A binder for this site had to solve a mixed chemical problem. The target surface is mostly helical, with a greasy strip lined by small residues, and acidic and basic side chains crowd its edges. A good partner would have to fill the strip without overfilling it, and set its charges against the right neighbors.

The target was a YlxR domain-containing protein from Micrococcales, possibly one domain of a longer chain. The binder was a nanobody, a single antibody domain that reaches its target mainly through three loops, CDR1 to CDR3. Every structure and every outcome here was calculated, not measured, so whether any of these designs really binds is unknown.

Target sequence: MDGTDRTGPRARASHAEASTRHTSSKMEPVRTCVGCRVSDSRSALLRVVVGGPGALVPDLRRCLPGRGAWLHPTGDCFDLAVRRRAFGRALRVSVPLDTAAVAEWIATHEQTTNQPSPGNRP

Starting nanobody: QVQLVESGGGLVQPGGSLRLSCAASGIIFDDYSVGWYRQAPGKQRELVARSYSSPLKVYADSVKGRFTISRDNDKSTVYLQMNSLKPEDTAVYYCNIARKYARGYREYESWGQGTQVTVSS

The predicted pose of the binder on its target:
Amino acid sequence: MDGTDRTGPRARASHAEASTRHTSSKMEPVRTCVGCRVSDSRSALLRVVVGGPGALVPDLRRCLPGRGAWLHPTGDCFDLAVRRRAFGRALRVSVPLDTAAVAEWIATHEQTTNQPSPGNRP
Amino acid sequence: QVQLVESGGGLVQPGGSLRLSCAASGIIFDDYSVGWYRQAPGKQRELVARSYSSPLKVYADSVKGRFTISRDNDKSTVYLQMNSLKPEDTAVYYCNIARKYARGYREYESWGQGTQVTVSS
């Protein structure tokens, strides 16, 4: 429901919809996945950077210097980013990037996340 | 129109091996992620292995070290080599292909008809 009030909190509010809508998400920085181009909270995305000549590396603690790109840590978004050559564009590099370290991290993460889809198979 | 044809299933003794194949037509195979799922009677389908269009591959914990997924893009075919088979591997195995698109586009996905694998003494 809503009566979304774009300029202020709503009483009962328009605003919340914000509120129990878990405004914490609204307070977090938002970034765009370079694969699917959908925006999400920074906490839901993996930062990747150039970590050496021609190497793409995951930046799990978000502390590595330089330009970063953001990616949903899923095989689908990784594949899409590779197919679209999105890492080089986002990171402003013209050399081919070796993505193996990021791929290995994602493969481990997906196994930890458990693969039985909550909804069922597609 | 996309068609997927699985083959290679059958009856095998525990400890044996099978190689499943899934041939795809009607698509540019290179751009798709391809994989194998299985479903035993009364259970939900589960991922067995998936080969993405990049070098990324994922395996279920229960099959790691025993199963190997591979693909031949020139023949538009994905394979599942299944070694050291166990009775709990008994299931119908389904080939799946999928391609995710950027923002706003519908995902594409298609399934094969399934091939039975039975591991029994």
């Amino acid at each position: 429901m809503d009566g979304t009030d774009r300029t202020g909190p709503r009483a009962r509010a328009s605003h919340a919809e914000a509120s129990t809508r878990h405004t914490s998400s609204k307070m977090e920085p938002v970034r765009t996945c370079v694969g699917c181009r959908v925006s999400d909270s920074r906490s839901a995305l993996l930062r990747v950077v150039v970590g050496g000549p021609g190497a793409l590396v995951p930046d799990l603690r978000r502390c590595l210097p330089g330009r970063g790109a953001w990616l949903h840590p899923t095989g689908d978004c990784f594949d899409l980013a590779v197919r679209r050559r999105a890492f080089g564009r986002a990171l402003r590099v013209s050399v081919p990037l070796d993505t193996a370290a990021v791929a290995e991290w994602i493969a481990t993460h997906e196994q930890t996340t458990n693969q039985p889809s909550p909804g069922n198979r597609p | 129109q996309v068609q997927l044809v699985e083959s290679g299933g059958g009856l095998v003794q525990p400890g044996g091996s099978l190689r499943l194949s899934c041939a795809a037509s009607g698509i540019i195979f290179d751009d798709y992620s391809v994989g194998w799922y299985r479903q035993a009677p009364g259970k939900q389908r589960e991922l067995v292995a998936r080969s993405y269009s990049s070098p990324l591959k994922v395996y279920a914990d229960s099959v790691k070290g025993r199963f190997t997924i591979s693909r031949d893009n020139d023949k538009s075919t994905v394979y599942l080599q299944m070694n050291s088979l166990k009775p709990e591997d008994t299931a119908v195995y389904y080939c799946n292909i999928a391609r995710k698109y950027a923002r706003g586009y519908r995902e594409y996905e298609s399934w094969g008809q399934g091939t039975q694998v039975t591991v029994s003494s």

Residues are numbered sequentially along each chain. On the target, G75, F78, A103, I106 and A107 formed the greasy strip, D76 and D79 supplied negative charge, and R83 and R84 supplied positive charge. E110 lay nearby.

In the starting model, CDR2 did much of the work. Y52 packed against the target's G75 and D79 and hydrogen-bonded to E110. S53 and S54 each bonded to D79 through both backbone and side chain. L56 sat against G75, A103 and A107, and V58 against A107. From CDR3, K100 lay along D76 and C77, while R103 held C36 and R37. This was the first reference, the design against which each new one was compared.

**Design 1: V58Y**

The edit V58Y fell near the end of CDR2. The design came out behind in the prediction, and the reference stayed put. V58 had rested its small, greasy side chain on the target's A107. For Y58 the model found no placement it could trust, so no new contact can be described. A likely reason is size: tyrosine is much bulkier than valine, and the spot may not have had room for it.

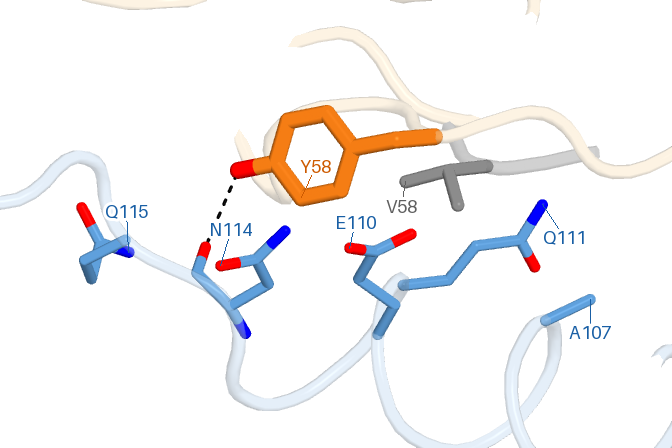
Close-up of V58Y, with the old side chain in gray, the new one in orange and the target's A107, E110, Q111, N114 and Q115 in blue. The close-ups each come from a single predicted structure, whose polar contacts are dashed; the discussion ignores those that don't recur across predictions.

**Design 2: Y59S**

One position along, Y59S replaced a large aromatic residue with a small polar one. It came out level in the prediction, so the reference was kept. Neither Y59 nor S59 held a steady contact with the target, although the modelled pose shifted somewhat. The simplest inference is that a side chain making no lasting contact can shrink at little cost.

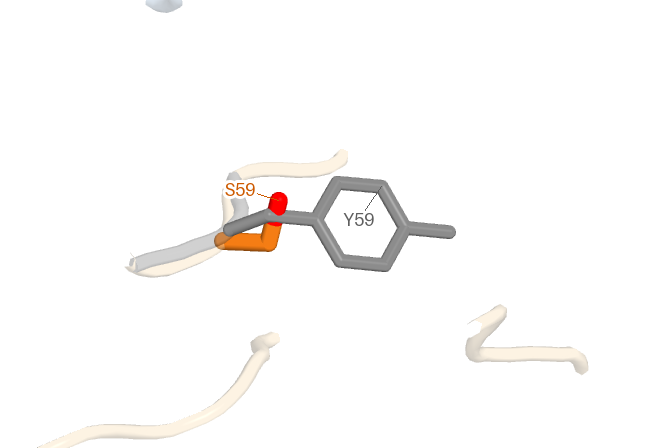
Close-up of Y59S, the old binder laid onto the new pose, with no target residue near enough to be drawn.

**Design 3: L56S/Y59L**

This design joined two CDR2 edits, L56S and Y59L. It too came out level in the prediction, and the reference did not change. L56 had covered G75, A103 and A107; S56 touched F78 instead, and L59 still held nothing steadily. The pose moved, and contacts were traded: V58 reached E104, the backbone of K100 bonded to D76, and E109 met T112, while R103 lost its backbone bond with C36. Those gains may have offset the loss of leucine's greasy surface, but the two edits cannot be judged separately.

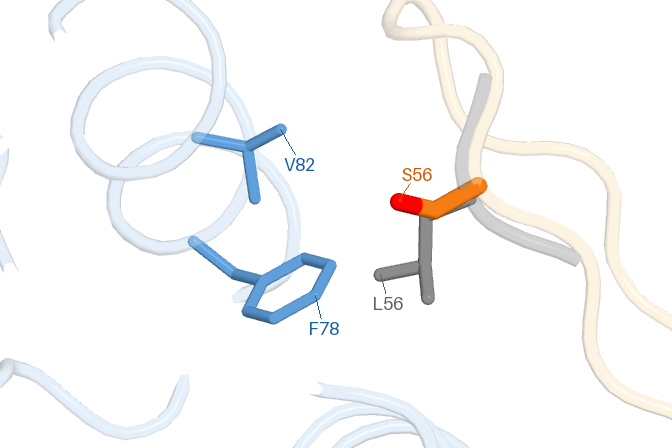
Close-up of L56S, the old binder laid onto the new pose, with the target's F78 and V82.

**Design 4: S54G**

S54G stripped a CDR2 residue of its side chain. The design came out behind in the prediction, leaving the reference in place. S54 had bonded to the target's D79 through both its backbone and its hydroxyl. With glycine, the model gave no dependable pose. Glycine has no side chain to offer and makes the backbone more flexible, which probably weakened the hold on D79.

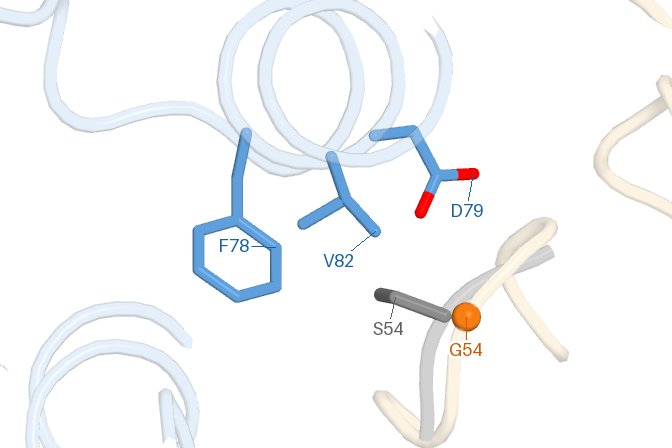
Close-up of S54G, the variant laid onto the earlier design's pose, with the target's F78, D79 and V82.

**Design 5: Y52Q**

At the start of the CDR2 contact stretch, Y52Q exchanged an aromatic ring for a polar amide. It came out behind in the prediction, so the reference held. Y52 had done two jobs, packing on G75 and D79 and hydrogen-bonding to E110. Q52 had no reliably modelled position. Glutamine can still form hydrogen bonds, so the missing ring surface is the likelier reason for the loss.

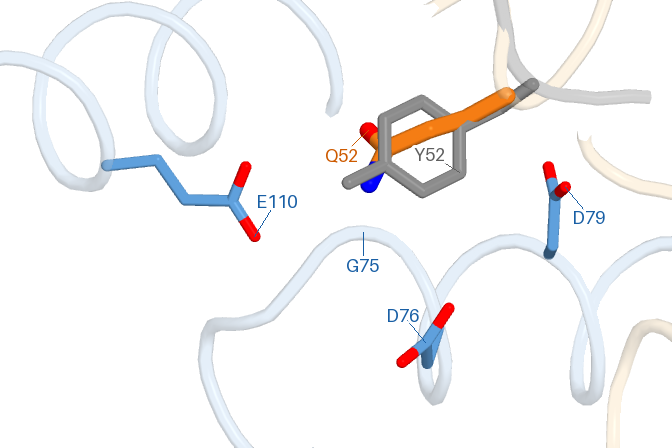
Close-up of Y52Q, the variant laid onto the earlier design's pose, with the target's G75, D76, D79 and E110.

**Design 6: D31Y/Y52V/A102V**

Three loops changed at once here: D31Y in CDR1, Y52V in CDR2 and A102V in CDR3. The design came out behind in the prediction and was not carried forward. D31 had only grazed R83, and A102 had made light contact with several residues, among them L80 and R84. Y52 had the most to lose, since valine has neither a ring nor a hydroxyl with which to replace its packing and its bond to E110. That is a plausible reason, but the pose was uncertain and the edits came together, so the blame stays shared.

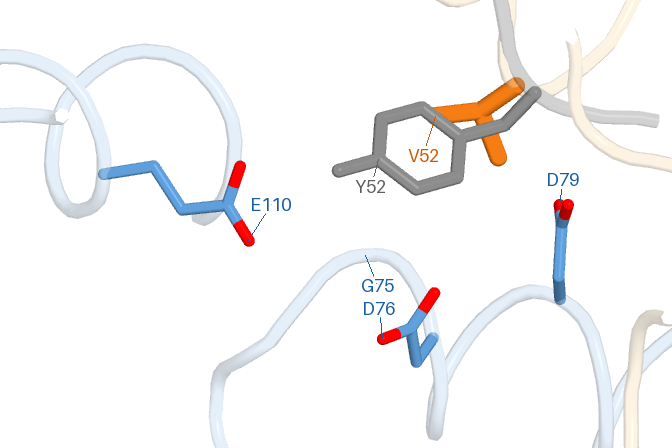
Close-up of Y52V, the variant laid onto the earlier design's pose, with the target's G75, D76, D79 and E110.

**Design 7: S53Y/S54A/Y101D**

Two neighboring CDR2 edits, S53Y and S54A, came with Y101D in CDR3. This design came out ahead in the prediction and became the new reference. Both serines had used side chain and backbone to bond to D79. Y53 and A54 kept the backbone bonds and gave up the side-chain ones. In exchange, Y53 packed on R83, and A54 packed on F78, D79 and V82. D101, like Y101, merely brushed L80. The pose shifted, V58 moved onto E110, and R103 lost its backbone bond with C36. The added packing probably outweighed the lost hydroxyl bonds, though no single edit can claim the gain.

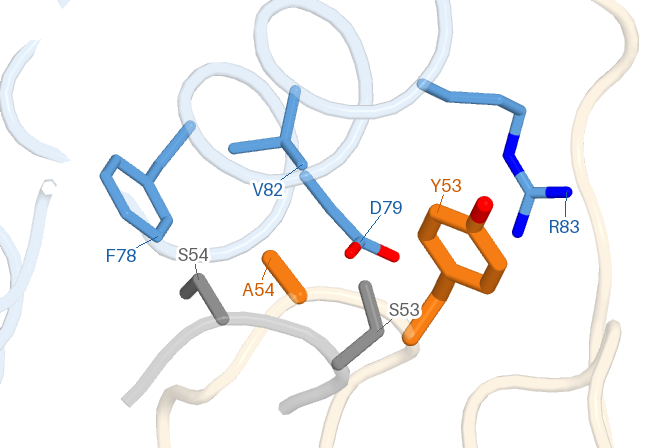
Close-up of S53Y and S54A, with the target's F78, D79, V82 and R83.

**Design 8: L56Y**

L56Y was tested on the new reference. It came out far behind in the prediction, and the reference was retained. By now L56 lay across the whole greasy strip: G75, F78, A103, I106 and A107. Y56 could not be placed with confidence. Tyrosine is larger than leucine and carries a polar hydroxyl, so it probably suited this strip of mostly small residues poorly.

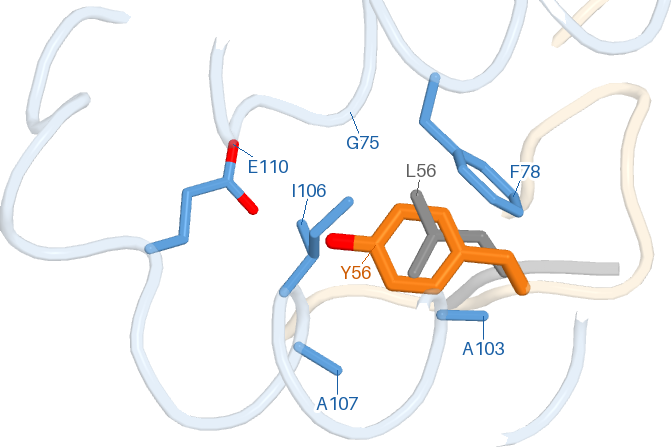
Close-up of L56Y, the variant laid onto the earlier design's pose, with the target's G75, F78, A103, I106, A107 and E110.

**Design 9: L56Q**

The same position then received glutamine, L56Q. This design also came out far behind in the prediction, and the reference stood. Glutamine is close to leucine in size, so bulk is a weak explanation. Its polar amide, set against the same greasy strip, is a better one. Serine, also polar, had come out level here earlier, but it was smaller, came with Y59L and sat in a shifted pose. The model offered no trustworthy contacts for Q56.

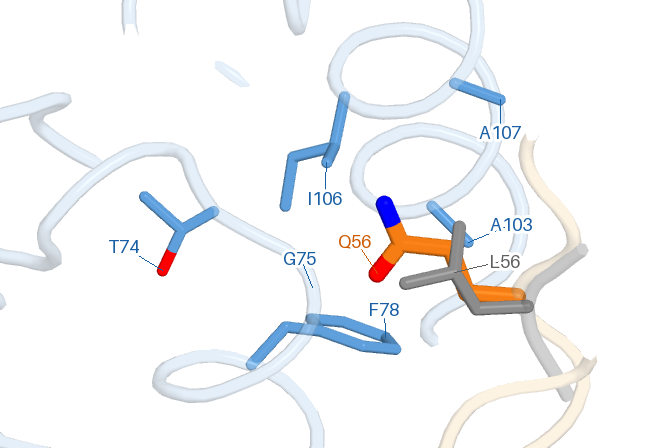
Close-up of L56Q, the variant laid onto the earlier design's pose, with the target's T74, G75, F78, A103, I106 and A107.

**Design 10: A54L/P55T/G104A**

A54L and P55T sat side by side in CDR2, with G104A in CDR3. Together they came out far behind in the prediction, and the reference remained. A54 had fitted against F78, D79 and V82 while its backbone bonded to D79. P55 had only skimmed A103, and G104 only L80. None of the three replacements had a reliable pose. Leucine's extra bulk may have been too much for the space alanine filled, but the other two edits could have contributed.

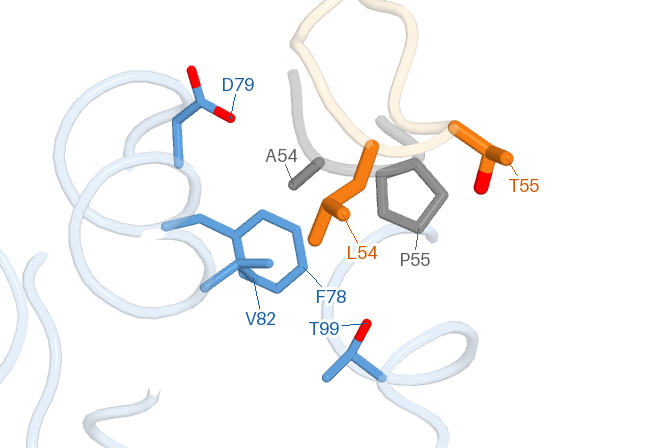
Close-up of A54L and P55T, the variant laid onto the earlier design's pose, with the target's F78, D79, V82 and T99.

**Design 11: K100P**

In CDR3, K100P replaced a long charged side chain with a compact, neutral one. It came out far ahead in the prediction and became the reference. The result is striking, because K100 had formed a salt bridge with D76 as well as packing on L80. P100 gave up the salt bridge, kept L80 and added packing on R83. One possible reason is that neutral proline could rest against R83 without the repulsion a lysine would bring. The contacts alone do not account for so large a gain.

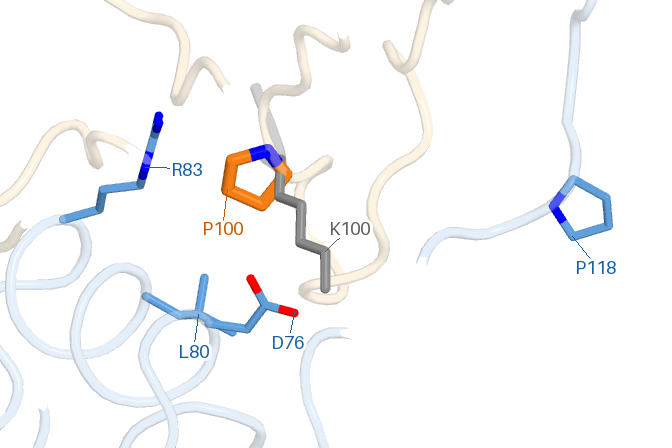
Close-up of K100P, with the target's D76, L80, R83 and P118.

**Design 12: S110Q**

S110Q lengthened a polar side chain near the end of CDR3. The design came out level in the prediction, and the reference carried on. Neither S110 nor Q110 held any steady contact with the target. That probably explains the quiet result: one polar residue replaced another where little depended on it.

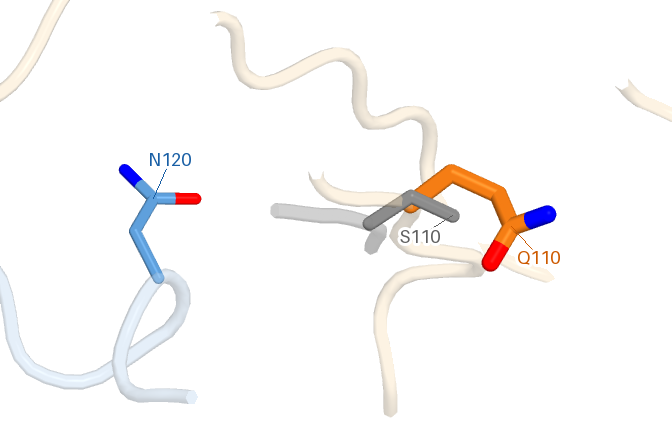
Close-up of S110Q, with the target's N120.

**Design 13: F29L/Y53S**

F29L in CDR1 was paired with Y53S, which restored the original serine in CDR2. The design came out behind in the prediction, so the reference kept Y53. S53 retained the backbone bond to D79 but lost the tyrosine's packing on R83. Elsewhere the pose shifted: the backbone bond from D31 to R83 disappeared, P100 left R83 for D76, and V58 returned to A107. Weaker engagement of R83 is the likely reason. F29 touched nothing steadily before or after, but its part cannot be ruled out.

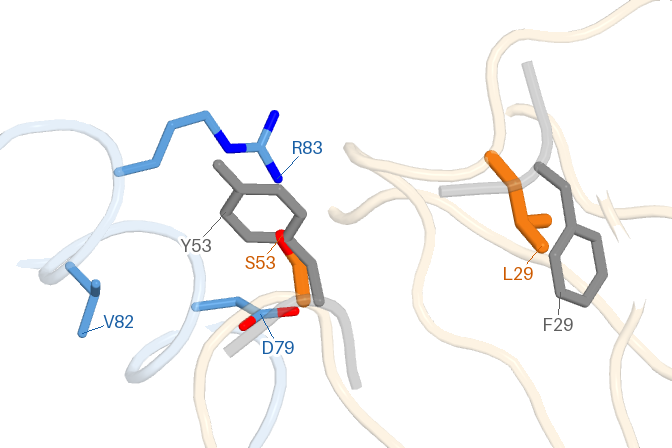
Close-up of F29L and Y53S, with the target's D79, V82 and R83.

**Design 14: R106T**

R106T removed a positive charge from CDR3. It came out far behind in the prediction, and the reference was unchanged. R106 had formed a salt bridge with the target's D76. Threonine is short and uncharged, so it could not rebuild that pairing, which is probably why the design suffered. T106 itself had no pose worth reading.

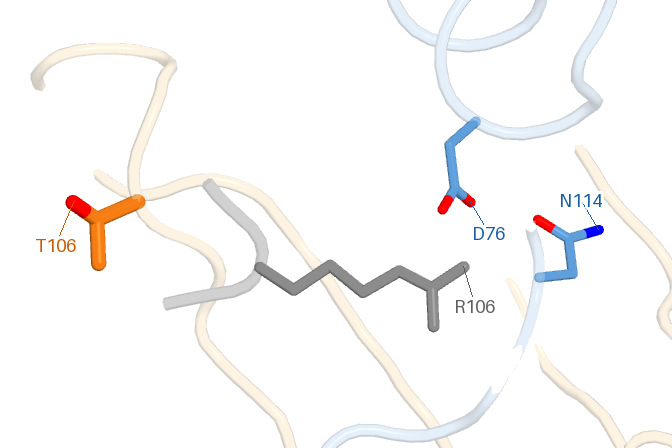
Close-up of R106T, the variant laid onto the earlier design's pose, with the target's D76 and N114.

**Design 15: S33P/R99H**

S33P in CDR1 was joined by R99H in CDR3. The pair came out far behind in the prediction, and the reference survived. This was a large drop for two residues with light contacts: S33 had grazed D79 and R83, and R99 had grazed R83. Proline stiffens the backbone and may have disturbed CDR1, but the contacts do not settle the matter, and histidine's share is unknown.

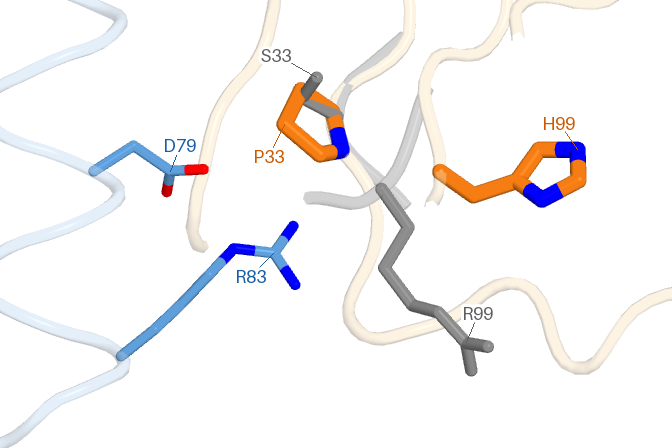
Close-up of S33P and R99H, the variant laid onto the earlier design's pose, with the target's D79 and R83.

**Design 16: Y53R/K57D/G104E**

Here Y53R and K57D altered CDR2, and G104E altered CDR3. The design came out far behind in the prediction, so nothing was carried forward. Y53 had bonded to D79 through its backbone and laid its ring on R83. An arginine there would bring like charge toward R83, a probable source of trouble. K57 and G104 had made only faint contact, with A107 and L80, yet their new negative charges may also have mattered.

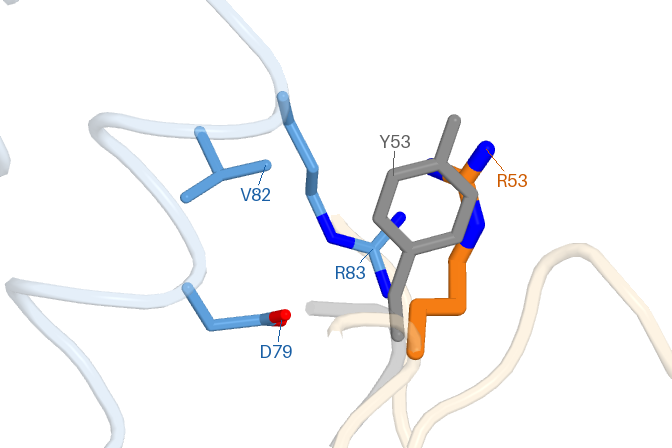
Close-up of Y53R, the variant laid onto the earlier design's pose, with the target's D79, V82 and R83.

**Design 17: Y53D/V58T/R99L**

Position 53 changed once more, as Y53D, alongside V58T in CDR2 and R99L in CDR3. The design came out far behind in the prediction, and the reference was kept. Y53 had packed on R83, V58 on E110, and R99 had lightly touched R83. Aspartate might have attracted R83, but it also set a negative charge beside D79, which likely counted against it. With three edits and no confident pose, the cause cannot be narrowed further.

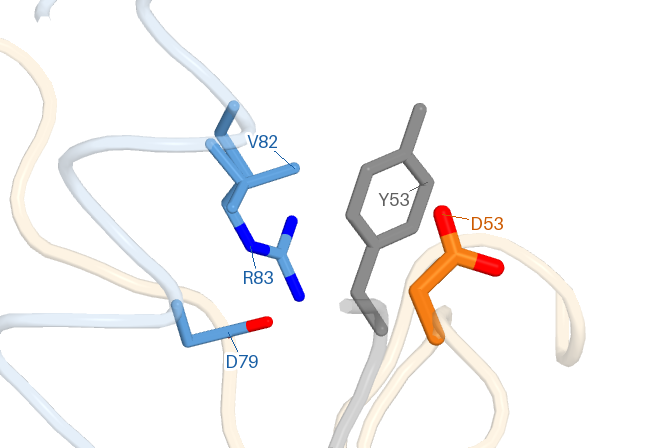
Close-up of Y53D, the variant laid onto the earlier design's pose, with the target's D79, V82 and R83.

**Design 18: V58I/A98W**

V58I made a greasy CDR2 residue slightly larger, while A98W put a big aromatic at the start of CDR3. The design came out ahead in the prediction and became the reference. V58 had packed on E110; I58 packed on A107, a more natural partner for a greasy side chain. W98, like A98, barely met R83. As the pose shifted, the side chain of S33 gained hydrogen bonds to D79 and R83, and that of Y52 gained one to the backbone of D76. These new bonds probably helped, but which edit brought them about is unresolved.

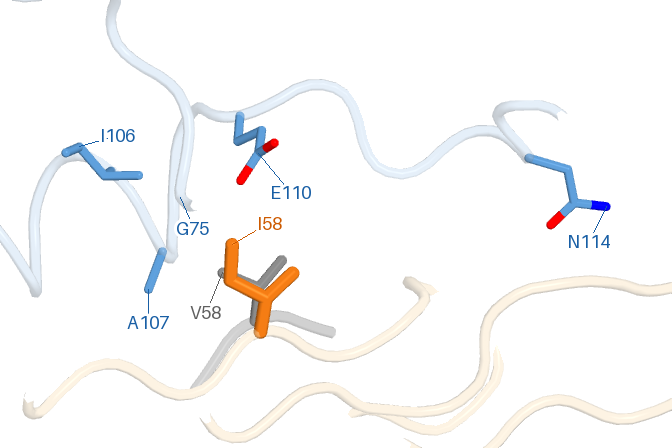
Close-up of V58I, with the target's G75, I106, A107, E110 and N114.

**The best design overall**

The best design carried S53Y/S54A/Y101D/K100P/V58I/A98W and came out far ahead of the starting nanobody in the prediction.

Best design: QVQLVESGGGLVQPGGSLRLSCAASGIIFDDYSVGWYRQAPGKQRELVARSYYAPLKIYADSVKGRFTISRDNDKSTVYLQMNSLKPEDTAVYYCNIWRPDARGYREYESWGQGTQVTVSS

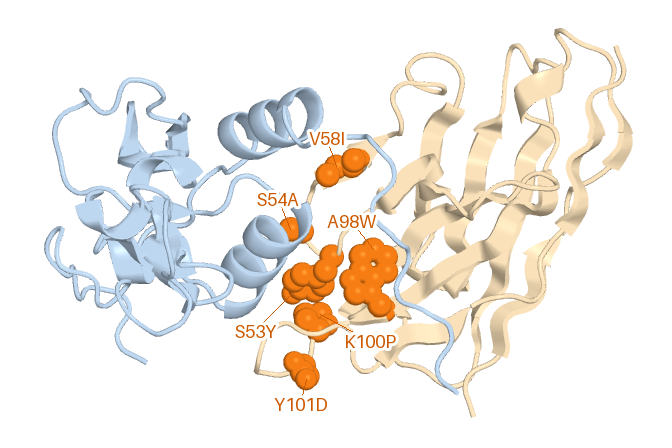
The whole final complex, target in pale blue and binder in pale orange, with the side chains that differ from the start as orange spheres.

**What this target wants from a binder**

The predictions favored a CDR2 that met the greasy strip with side chains of the right size. Position 56 looked best as leucine: tyrosine and glutamine both fell far behind, and serine came out level only beside Y59L in an earlier background. Position 58 favored a compact, greasy residue. Tyrosine lost there alone, threonine lost in company, and isoleucine gained alongside A98W. At 54, alanine belonged to a winning set, glycine lost alone, and leucine lost within a group, so a small side chain seemed to suit, but not a missing one.

Around the charged residues, the predictions favored tyrosine at 52, where glutamine lost alone and valine lost in a group. They also favored tyrosine at 53, beside D79 and R83. Serine, arginine and aspartate all fell behind it there, though always with other edits. In CDR3, arginine at 106 appeared important for pairing with D76, and proline at 100 was strongly preferred to lysine, for reasons only partly visible. S33 was best left alone, with the caution that its one replacement, proline, came with R99H.

Positions 59 and 110 seemed tolerant, since neither held a steady contact. What the predictions advised against was bulk or a polar amide on the greasy strip, a charged side chain at 53, and the loss of the positive charge that faced D76.